Interviewer: The target is the phenylalanyl tRNA synthetase beta chain core domain-containing protein from Endopterygota.

Target sequence: MPLPIKLFEIADVVLKDPETEVGARNERRICAVNCNRNAGFEIVHGLLDKIMSLLEVSWSRKKDSVGYYLKAANDPAYFPGRCAHVICHGTIVGKIGVLHPDVLGKFELSNPCSVLELNIQQFV

Starting minibinder: SREELRLRVGGLSVYLEYPSLARAARERGTRRGREAAERFERLVREFVRNPTPESLRRFRRRAEELFRDYLRRR

Computed backbone of the complex, before any changes:
């Protein structure tokens, strides 16, 4: 089985939004997945850094509203302790982490996967 | 094959784009929520059974349709 497998995808997804007239809105998102013998978290983090560089958003060492940083998060789709929100200009814009084995099992994937999900709507 | 692996990863990306469907049974605890979650899980299984570019496009389209229906019915 040839590894690594890398997927990069940009898509519009429909989100629940009670503040709009129809109760929903579209959101432009990036989804990147890296599957290999190891999850390759550094690979998807490197991709995040490159995307932010292209968007001219700097890494925020002070975790303030200037730039982006990571904040630990919990999500059942991700391995416990291996999930973070991506904070950009003080708001959550995405998630990065290692997928939970249960999710991998649903797709018959036998190798660890890391994921970057990033909402880029504000930059469109 | 490598193509099948790529397609399964593509299906995974679709799954991750609709977390409310993945959690519908827990999020609402209702018959409607359980039905939405069951339908979504069925879409996953149908795709995984025969991963092709066409079945991936169908999975994405049907997931979106299911999500819009779930929102509309609230």
């Amino acid at each position: 089985m040839p590894l690594p497998i890398k997927l990069f995808e940009i898509a519009d997804v429909v989100l629940k939004d009670p503040e709009t007239e129809v109760g929903a809105r579209n959101e432009r998102r990036i989804c990147a997945v890296n599957c290999n013998r190891n999850a390759g978290f550094e690979i998807v983090h490197g991709l995040l850094d490159k995307i932010m560089s292209l968007l001219e958003v700097s890494w925020s060492r002070k975790k303030d509203s200037v730039g982006y940083y990571l904040k630990a998060a919990n999500d059942p789709a991700y391995f416990p302790g291996r999930c973070a929100h991506v904070i950009c200009h003080g708001t959550i814009v995405g998630k990065i982490g290692v997928l939970h084995p249960d999710v991998l099992g649903k797709f018959e994937l036998s190798n660890p996967c890391s994921v970057l999900e990033l909402n880029i709507q504000q930059f469109v | 094959s490598r193509e099948e692996l790529r397609l399964r990863v593509g299906g995974l990306s679709v799954y991750l784009e609709y977390p409310s469907l993945a959690r519908a049974a827990r999020e609402r605890g209702t018959r409607r929520g359980r039905e939405a979650a069951e339908r979504f899980e069925r879409l996953v299984r149908e795709f995984v059974r025969n991963p092709t570019p066409e079945s991936l496009r169908r999975f994405r389209r049907r997931a979106e349709e299911l999500f819009r229906d779930y929102l509309r019915r609230r």

Designer: All structures and outcomes here are computed predictions, not measurements.

Interviewer: What do the binder edits L12->A/E17->N do?

Designer: L12 rests against the target's L99 and F107, while E17 touches target V13 and sits near the like-charged target E9. The design ranks far worse. No reliable binding arrangement emerges, so neither edit can be singled out.

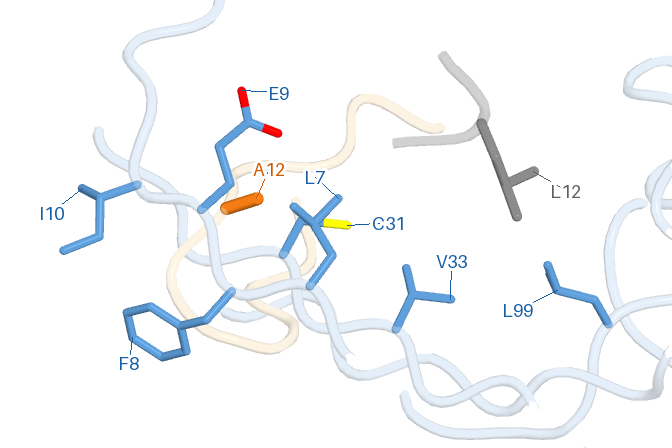
L12->A overlaid on the earlier pose near target L7, V33 and L99, with the old side chain gray, the new orange and the target blue. Here and below, any dashes link polar atoms that lie close in one sampled model; the discussion ignores those that don't recur across predictions.

Interviewer: And L12->A/E17->N/R60->K?

Designer: The additional residue, R60, forms a salt bridge with target E9. This also ranks far worse than the start. Lysine keeps the positive charge, but the placement remains uncertain.

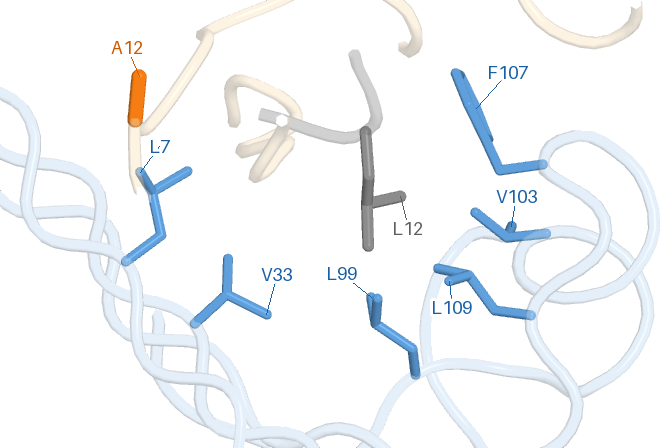
L12->A overlaid on the earlier pose near target L99, F107 and L109.

Interviewer: What about R23->A/E64->R?

Designer: R23 has no lasting target contact, and E64 grazes target V14. The pair is predicted to stabilize the complex and becomes the best design so far. R64 lies against V14, and binder F59 gains contact with target F107. A positive charge may suit the neighborhood of the target's acidic D12, though R23->A could contribute too.

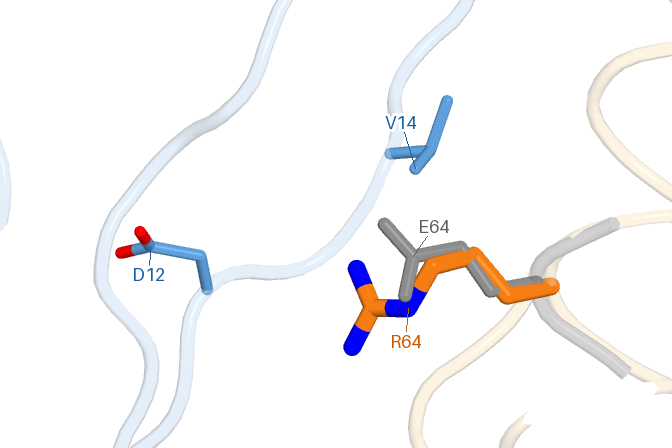
E64->R beside target D12 and V14.

Interviewer: Building on that, L12->H/P19->F/R28->K?

Designer: L12 contacts target L99, F107 and L109; P19 and R28 make no consistent contact. The result ranks far worse, with no dependable pose. Polar histidine may fit that hydrophobic patch poorly.

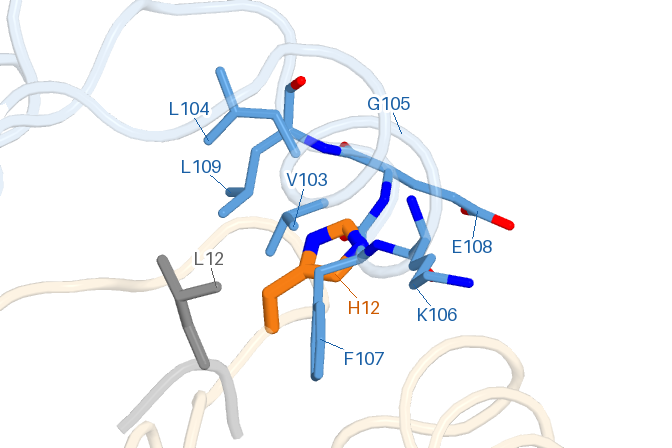
L12->H overlaid on the earlier pose near target V103, F107 and L109.

Interviewer: How does V9->Y/R26->V/R68->L fare?

Designer: V9 nestles among target I5, L7, V33 and L109, R26 brushes target P76, and R68 meets target V14. Strong destabilization is predicted. L68 keeps V14, but Y9 trades V33 for C35, and binder R2 and L5 lose packing against target P2 and I5, respectively. The bulky ring may push the first helix outward.

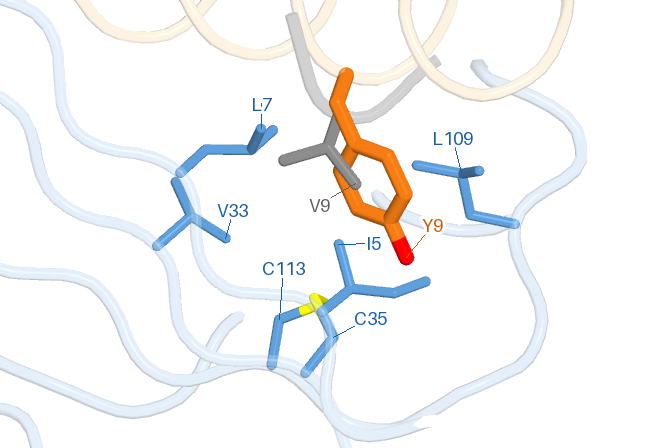
V9->Y among target I5, L7, V33, C35 and L109.

Interviewer: What happens with L5->M/R60->Y?

Designer: L5 covers target M1, P2 and I5, and R60 pairs with target E9. This ranks worse. The binder shifts, M5 loses P2, and Y60 only skims target V13 and V14. Losing the salt bridge is a plausible cause.

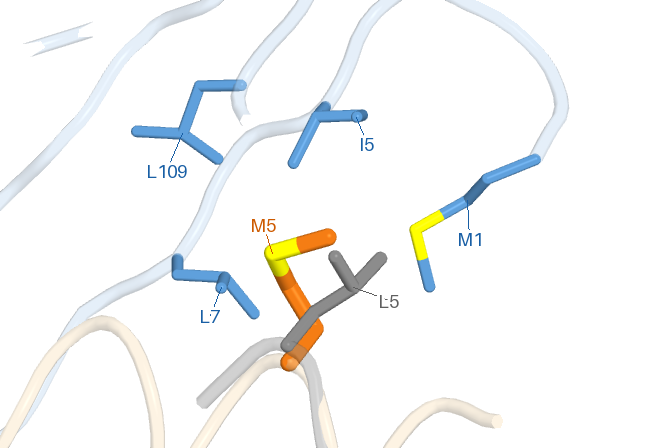
L5->M near target M1, I5 and L7, with the old binder overlaid on the new pose.

Interviewer: Next, L12->A/V44->I/R64->E?

Designer: L12 sits on the target's hydrophobic patch, V44 on target F107 and R64 on target V14. It ranks far below the best design so far, without a trustworthy pose. Restoring glutamate at 64 may undo the earlier gain.

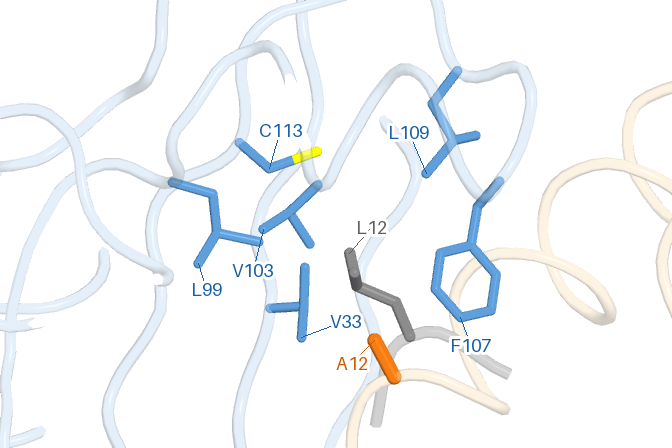
L12->A overlaid on the earlier pose near target V33, L99 and F107.

Interviewer: And R2->K/E41->L/F67->M?

Designer: R2 hydrogen-bonds to the target backbone at P2 and P4. E41 lightly touches target K106, as F67 does target V14. The design ranks much worse and cannot be placed reliably. Lysine may not reproduce arginine's spread of hydrogen bonds.

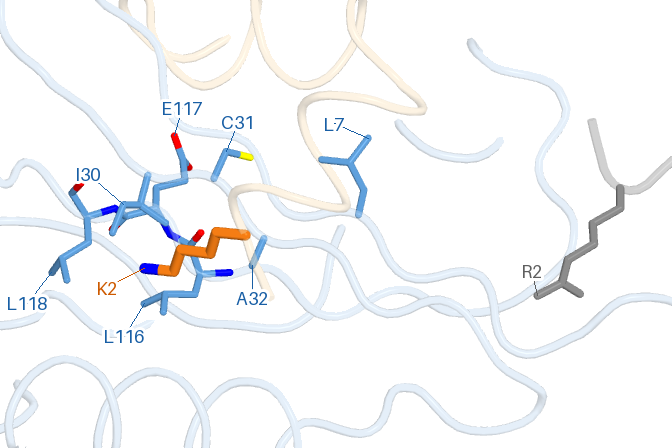
R2->K overlaid on the earlier pose, with target L7, C31 and E117.

Interviewer: What of E41->Q/F59->I/F67->L?

Designer: F59 leans on target F107, while E41 and F67 have only those light contacts. These edits are predicted to destabilize the complex greatly. L67 settles against target V14, but Q41 and I59 hold no steady contact. Losing the aromatic contact and the negative charge near target K106 may both matter.

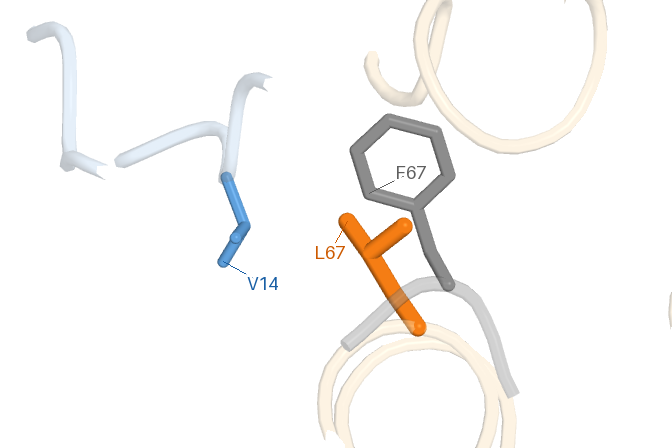
F67->L beside target V14.

Interviewer: Then R2->M/F59->V/L71->V?

Designer: R2 holds the target backbone, F59 meets target F107, and L71 spans target V14, L15 and K16. The ranking falls a long way, and no clear pose forms. Methionine cannot supply arginine's hydrogen bonds, and the valines may be too short.

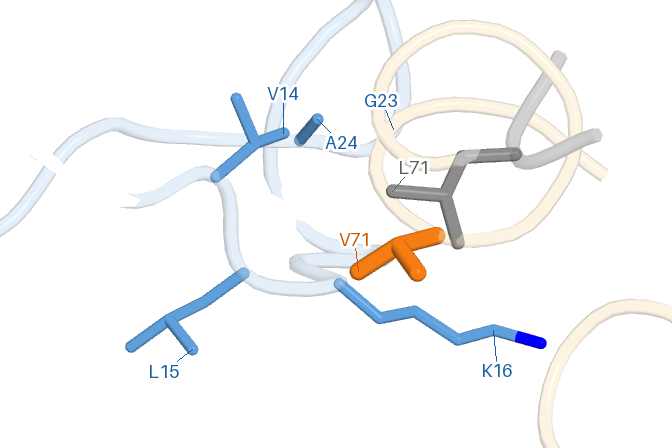
L71->V overlaid on the earlier pose near target V14, L15 and K16.

Interviewer: How about S13->R/Y15->D?

Designer: S13 hydrogen-bonds to target E9, and Y15 lies across target V103, K106 and F107. This ranks far worse, with the binder's position unresolved. Arginine may crowd serine's site, while aspartate removes a broad aromatic surface.

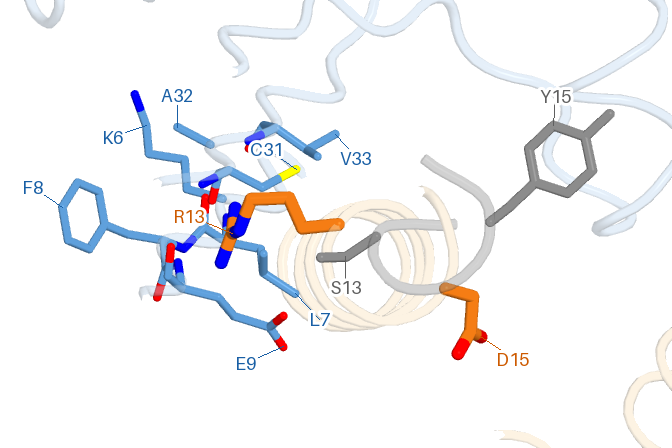
S13->R/Y15->D overlaid on the earlier pose, with target L7, E9 and C31.

Interviewer: And L12->F/L16->N?

Designer: Both leucines touch target L99, and L16 also reaches target V115. The pair ranks far worse and yields no credible pose. Phenylalanine may be too large, and asparagine too polar for this greasy surface.

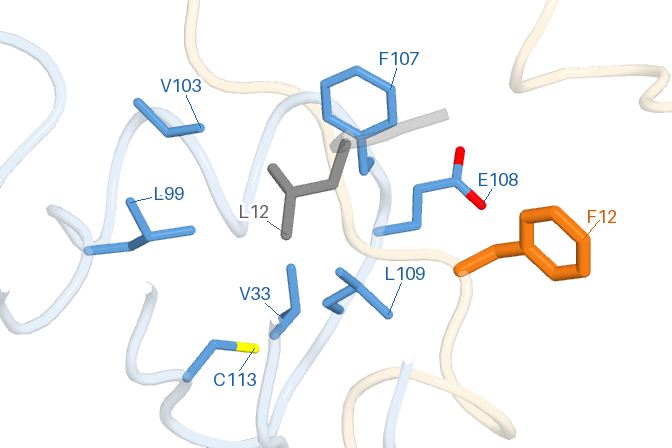
L12->F overlaid on the earlier pose near target L99, F107 and L109.

Interviewer: What does V44->L/R60->M do?

Designer: V44 contacts target F107, and R60 bridges to target E9. The prediction is a large destabilization. L44 adds target K106, but M60 has no stable partner. As with tyrosine, the missing charge pair is a likely cost.

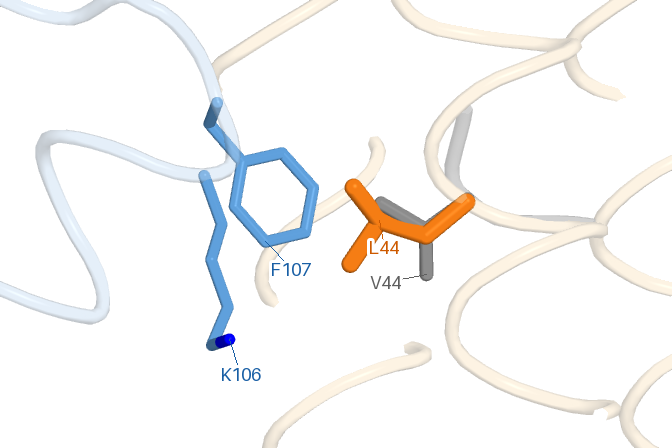
V44->L beside target K106 and F107.

Interviewer: And V48->E/F67->W?

Designer: V48 sits against target F107 and E108, and F67 grazes target V14. It ranks much worse, with no reliable arrangement. Glutamate at 48 could repel E108, though tryptophan's bulk may also interfere.

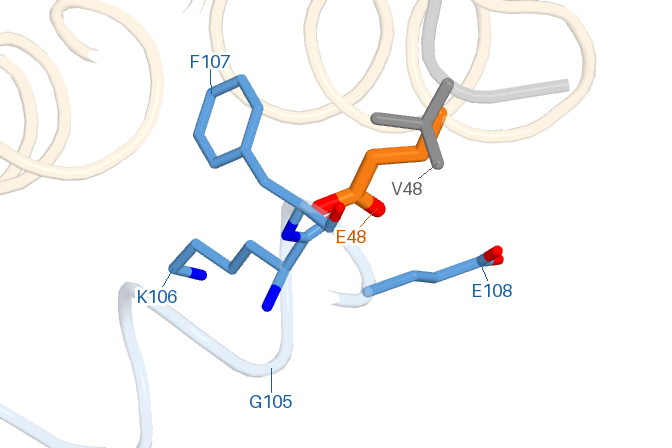
V48->E overlaid on the earlier pose near target F107 and E108.

Interviewer: What about G11->M/L16->W/R68->D?

Designer: On the target, G11 brushes F107, L16 covers L99 and V115, and R68 meets V14. This design ranks far worse, its pose uncertain. The larger side chains at 11 and 16 may overfill the interface.

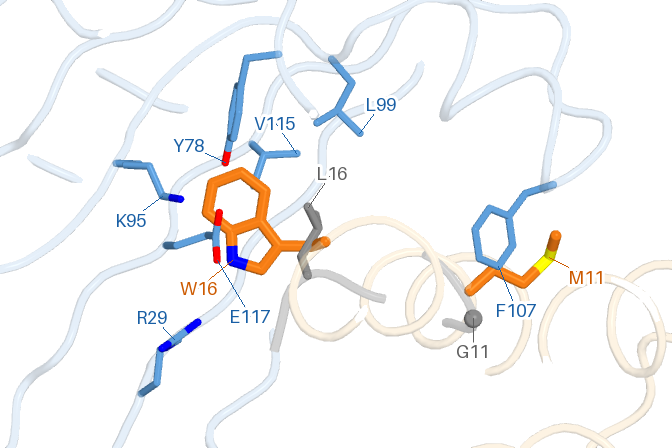
L16->W/G11->M overlaid on the earlier pose near target L99, F107 and V115.

Interviewer: How does L12->A/P19->V/R74->Q fare?

Designer: L12 contacts target L99, F107 and L109, while P19 and R74 have no lasting partners. It ranks better and becomes the best design so far. A12 retains only F107, V19 grazes target A77, and binder V44 and R72 gain target K106 and V22, respectively. Removing proline may regularize the first helix and let the binder settle differently. The earlier L12->A designs all kept that proline and lacked R64, so alanine's effect may depend on its context.

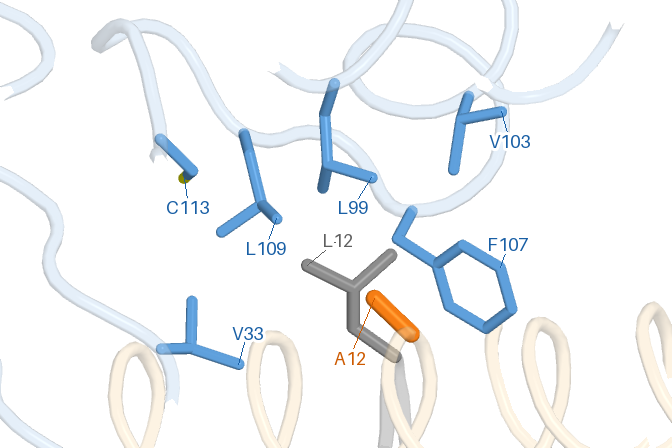
L12->A near target L99, F107 and L109.

Interviewer: From there, E17->N/V44->T?

Designer: E17 touches target V13 near target E9, and V44 meets target K106 and F107. The ranking is essentially unchanged, so the edits are not kept. N17 and T44 preserve the packing, threonine being shaped much like valine. Relieving the like-charge pairing brings no evident gain.

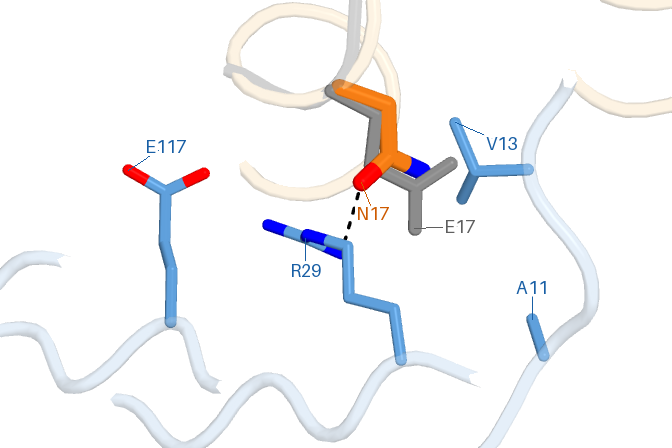
E17->N near target A11, V13 and R29.

Interviewer: And V9->A/A12->V?

Designer: V9 contacts target I5, L7, V33 and L109, and A12 target F107. This ranks about level and is not carried forward. A9 gives up I5 and L109, while V12 adds target L99 and V103, so the changes may offset each other. Binder R2 also loses its hydrogen bond to target P2.

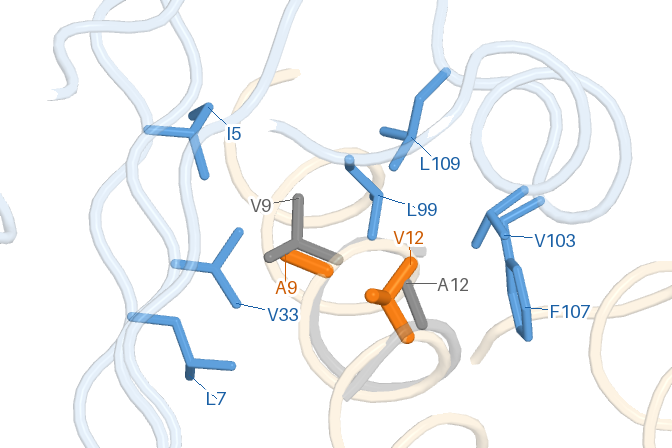
V9->A/A12->V among target L7, V33, L99 and F107.

Interviewer: What about R2->M/Y18->W?

Designer: R2 bonds to the backbone of target P2 and P4, and Y18 just reaches target D12. The edits are predicted to destabilize the complex. M2 still lies against target P2 and I5 but loses the hydrogen bonds, a likely cost. W18 finds no steady contact, and binder R72 leaves target V22.

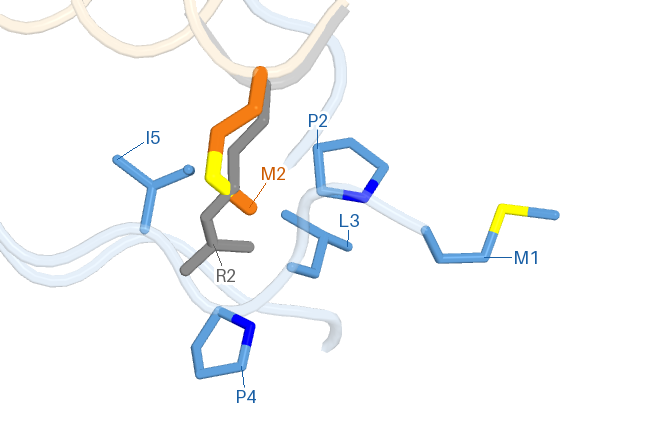
R2->M beside target P2, P4 and I5.

Interviewer: Which design is best overall?

Designer: The one carrying L12->A/P19->V/R23->A/E64->R/R74->Q, which ranks far better than the start and has a confidently predicted interface.

Its sequence: SREELRLRVGGASVYLEYVSLAAAARERGTRRGREAAERFERLVREFVRNPTPESLRRFRRRARELFRDYLRRQ

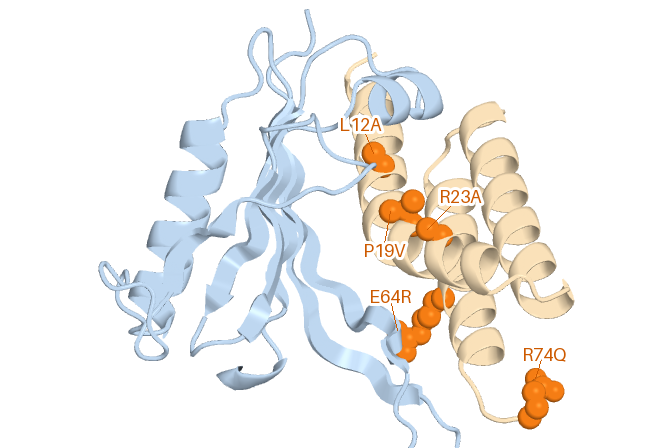
The final complex, target pale blue and binder pale orange, with side chains that differ from the start as orange spheres.

Interviewer: What does this target want from a binder?

Designer: The predictions favor surrounding target F107 with aromatic residues at binder positions 15, 47 and 59 and compact side chains at 12, 44 and 48. They favor a small hydrophobic residue at 9, facing target L7 and V33, and leucines at 16 and 71, facing target L99 and V14, respectively.

Around that packing, they favor arginines: binder R2 holds the target backbone at P2 and P4, R8 pairs with target E108, R60 with target E9, and R64 hydrogen-bonds to target N26 and the backbone of D12. Binder S13 also bonds to E9, and binder E41 pairs with target K106.

Since the edits come in groups, individual roles remain inferences. Still, the predictions argue against large rings at 9, 12 or 16, acidic residues at 15, 48 or 64, shrinking F59, and giving up the arginines at 2 and 60.